Scientist: The target is transcription elongation factor Spt5 from Pyrococcus furiosus: MAGKIFAVRVTHGQEETTAKLIYSKVRTYNLPIYAILAPSRVKGYIFVEAPNKGVVDEAIRGIRHARGVLPGEVPFKEIEHFLEEKPAVSGLEPGDLVEVIAGPFKGQKAKVVKIDESKDEVVVQFIDAIVPIPVTIKGDYVRLISKLQKEE

The starting design is a 64-residue minibinder: SIEEFFKFQPKSKKAVVLMKFLREKGNEVEVEILDLDLKKGGFAFLYVKINGVEFLMIVFKKNQ

Colleague: All structures and outcomes here are computed rather than measured, so real binding may differ.

Scientist: Would you expect the binder changes F45V, Y47R and F60R to destabilise the complex?

Colleague: No, the complex is predicted to be far more stable, and this variant becomes the running best. On the binder's third strand, F60 lies against target Y23, V26, I33 and Y34. R60 keeps the backbone pairing with Y34 and adds hydrogen bonds to target N30 and the backbone of L31 and I33, a loop whose polar groups suit arginine. On the second strand, R47 forms a salt bridge with target E16, which the tyrosine only grazes, and V45 touches target Y23 where F45 meets K20. No single change can take the credit.

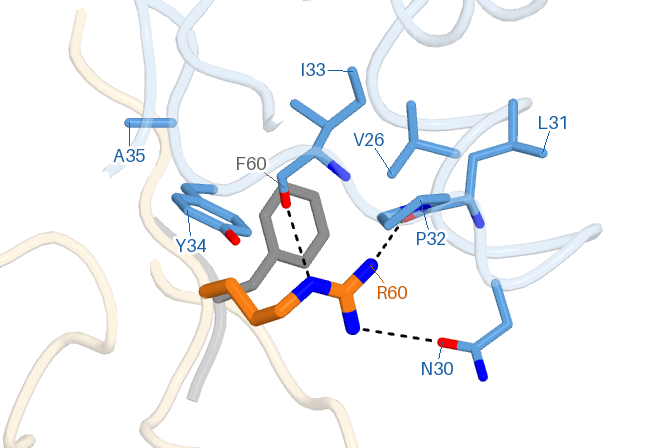
F60R beside target V26, N30, L31, I33 and Y34, with the old side chain gray, the new one orange and the target's residues blue. In every panel, a dashed line is a polar contact in that particular model; the text follows the consensus of the predictions, so the two can differ.

Scientist: Do N51Y and I58F strengthen binding to the target?

Colleague: No, predicted binding stays about the same, so neither is kept. In a binder loop, Y51 reaches target E84, K86 and S90, where the asparagine has no lasting partner. On the third strand, F58 keeps the isoleucine's contacts with target A19, Y23 and I36 and adds K20. Losses elsewhere, including binder R60's hydrogen bond to target N30, may offset these gains.

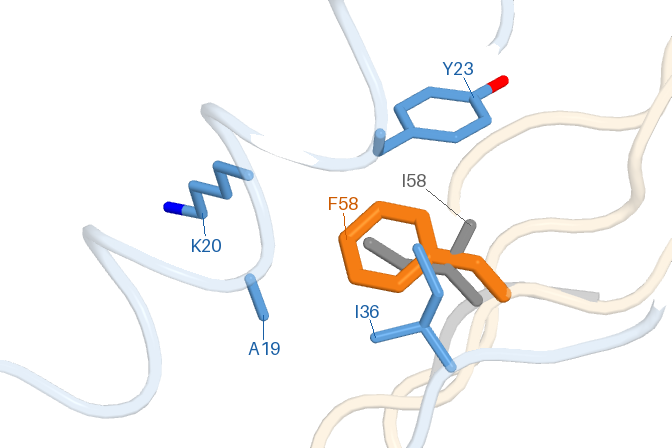
I58F with target A19, K20, Y23 and I36.

Scientist: Would the variant with V59I and R60F be preferred over the running best?

Colleague: No, the running best is predicted to bind better, and it stays. Binder residue 59 only brushes target Y34 and A35 with either side chain. F60 trades the arginine's hydrogen bonds for nonpolar contact with target Y23, V26 and I33. That suggests the polar contacts are worth more here, although R60F is not tested alone.

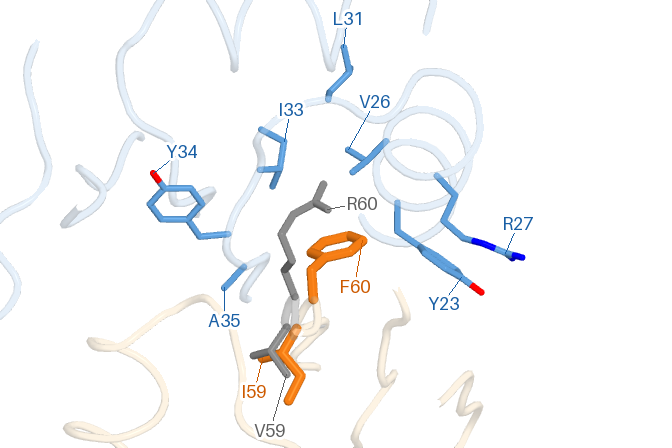
R60F and V59I with target Y23, V26, I33, Y34 and A35.

Scientist: Does the binder bind better with V17L?

Colleague: No, about the same in the prediction, so V17 stays. From the binder's second helix, both valine and leucine rest on target F76. The extra carbon finds no new partner.

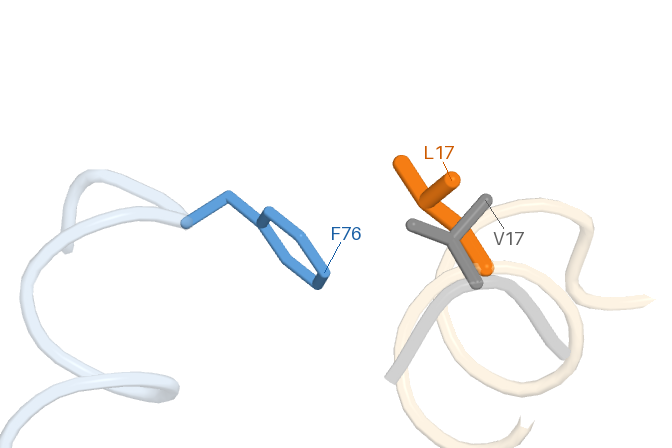
V17L beside target F76.

Scientist: Is it true that the F21R variant binds more poorly than the running best?

Colleague: No, it is predicted to bind more strongly and becomes the running best. On the second helix, F21 sets a nonpolar ring against the target's acidic E80. Arginine makes a salt bridge there, which probably explains the gain. Binder N27 also gains a hydrogen bond to target E84, although binder D35 loses its salt bridge to target R27 and binder E54 its backbone pairing with target S40.

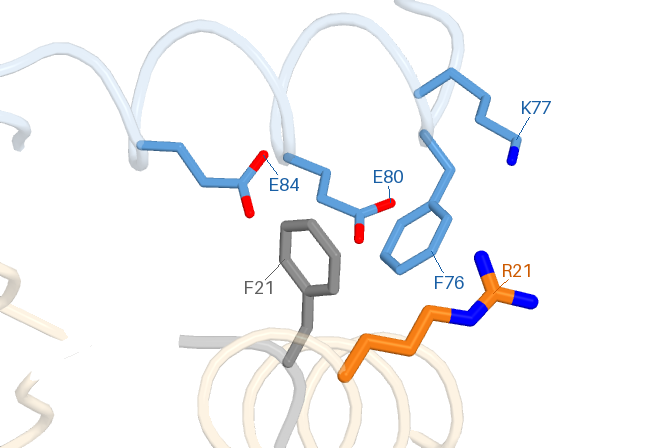
F21R with target F76, K77, E80 and E84.

Scientist: Tell me if D35E compromises binding.

Colleague: No, predicted binding is intact but no better, so D35 stays. On the binder's first strand, aspartate hardly reaches target Y23. The longer glutamate hydrogen-bonds to it and forms a salt bridge with target R27. Binder F43 loses contact with that same arginine, so one interaction may simply replace another.

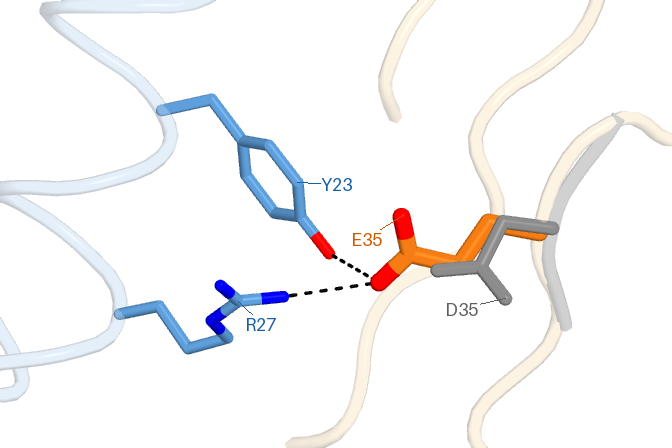
D35E with target Y23 and R27.

Scientist: Would you expect F43M to destabilise the complex?

Colleague: Yes, the complex is predicted to be less stable, and F43 stays. Its ring, on the binder's second strand, covers Y23, V26 and R27 of a target helix, while methionine misses R27. A broad, rigid ring probably fits this surface better. The variant also brings like charges together, with binder K39 near target R27 and binder R47 near target K20.

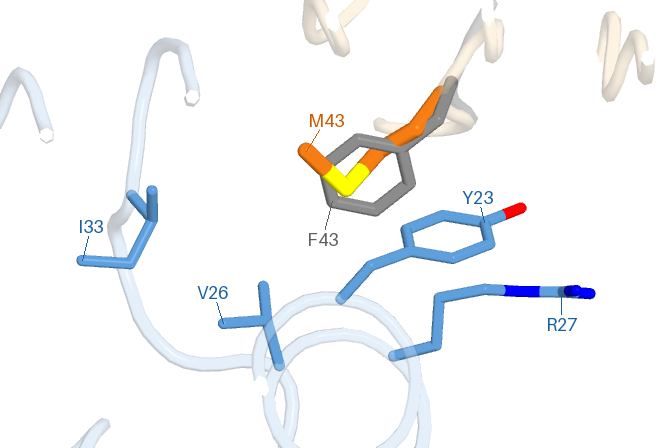
F43M with target Y23, V26, R27 and I33.

Scientist: Does S12N strengthen binding?

Colleague: No, predicted binding gets far weaker, and the change is dropped. In a binder loop, S12 hydrogen-bonds to target E49, whereas asparagine finds no stable contact. Nearby, binder K11 loses target Y34 and binder K14 loses target I5. The small hydroxyl seems to help seat this stretch in a way the larger amide cannot.

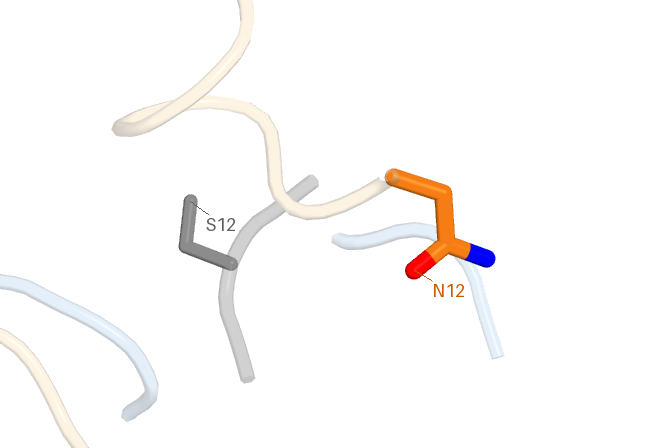
S12N, with the old binder laid onto the new pose and no target residue close enough to draw.

Scientist: Would the variant with V17L, F55H and I58G be preferred for engaging the target?

Colleague: No, the running best is expected to bind better, so none is kept. Binder L17 still touches target F76. On the third strand, H55 gives up the phenylalanine's contact with target L37 but hydrogen-bonds to the backbone of S40. Binder G58 keeps its backbone pairing with target I36 but has no side chain to lay against Y23. Glycine also tends to destabilise strands, making it a plausible, unproven cause.

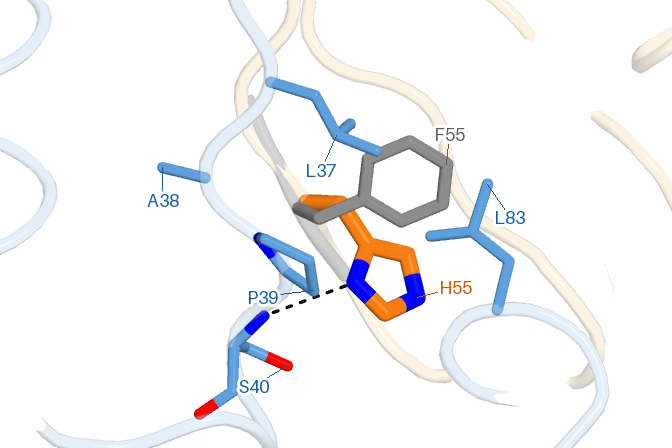
F55H with target L37, P39, S40 and L83.

Scientist: Does the binder bind better with G52Y?

Colleague: No, modelled binding is about the same, and G52 stays. In this binder loop, glycine skims target S118 and tyrosine skims target E85. The ring apparently finds little to rest on.

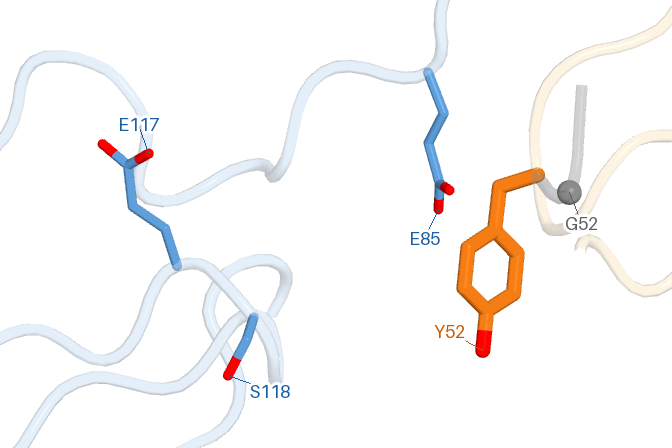
G52Y with target E85, E117 and S118.

Scientist: Is it true that the variant with L18K, L22N and L56E binds more poorly than the running best?

Colleague: Yes, far more poorly in the prediction, and it is dropped. In the running best, the helix residues L18 and L22 together cover target F76, E80, L83 and E84, while binder L56 lies against target E16 and K20 and pairs with the backbone of A38. The variant cannot be placed reliably on the target, so its contacts are unknown. Making these leucines polar probably removes important packing, but the blame cannot be divided.

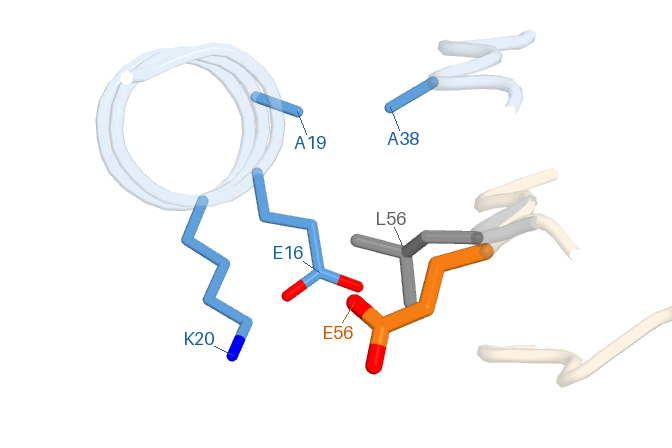
L56E with target E16, A19, K20 and A38.

Scientist: Tell me if V17Y with R21L compromises binding.

Colleague: No, predicted binding is comparable, and the running best stays. Binder Y17 touches target F76 as valine does. Binder L21 still touches target E80 but cannot form the salt bridge. New polar contacts, including binder D35 with target Y23 and R27, may compensate, so that bridge looks helpful but not essential.

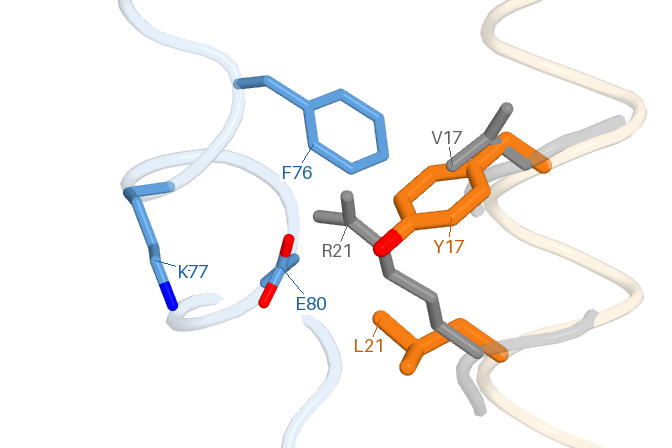
R21L and V17Y with target F76, K77 and E80.

Scientist: Would you expect L18F to destabilise the complex?

Colleague: No, computed stability stays about the same, and L18 is retained. Phenylalanine keeps the contacts with target F76, E80 and L83 and adds E84, while binder V17 loses touch with target F76. The site appears to accept a larger nonpolar group without rewarding it.

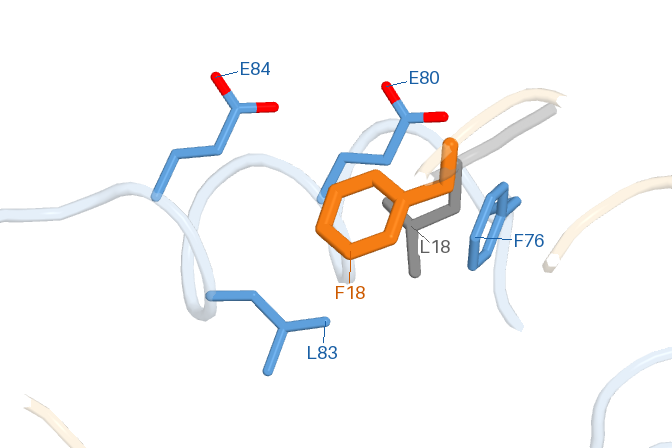
L18F with target F76, E80, L83 and E84.

Scientist: Do V48I and F55H strengthen binding?

Colleague: Yes, they strengthen predicted binding, and this variant becomes the running best. On the second strand, I48 just reaches target L37, where valine makes no regular contact. Binder H55 loses L37, keeps target P39 and L83, and again hydrogen-bonds to the backbone of S40. Histidine may supply both a ring and a polar bond while isoleucine fills in nearby, though neither is tested alone. This also points toward I58G as the liability in the earlier H55 variant.

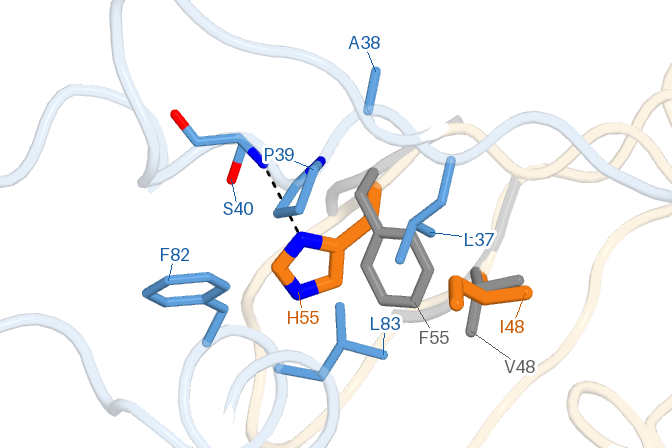
F55H and V48I with target L37, P39, S40 and L83.

Scientist: Which design is best overall?

Colleague: The one carrying F21R, F45V, Y47R, V48I, F55H and F60R, which has a confidently modelled interface and is predicted to bind far better than the start: SIEEFFKFQPKSKKAVVLMKRLREKGNEVEVEILDLDLKKGGFAVLRIKINGVEHLMIVRKKNQ

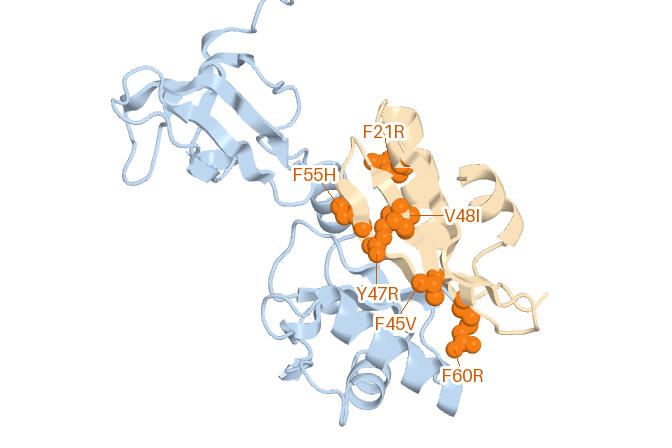
The whole final complex, with the target pale blue, the binder pale orange and the side chains that differ from the start as orange spheres.

Scientist: What does this target want from a binder?

Colleague: The predictions favor a strand whose residues 56, 58 and 60 pair with the backbone of target A38, I36 and Y34. Along it, they favor nonpolar side chains at 56 and 58, arginine at 60, and histidine at 55 when accompanied by I48. On the neighbouring binder strand, they favor a ring at 43 against target Y23, V26 and R27, with V45 beside it and R47 facing target E16.

On the binder's helix, they favor nonpolar residues at 17 and 18 over target F76 and arginine at 21 opposite target E80. In the preceding loop, they favor serine at 12 for target E49.

They disfavor asparagine at binder position 12, methionine at 43, making 18, 22 and 56 polar together, and probably glycine at 58. Extra bulk at 17, 18 or 52 brings no predicted gain.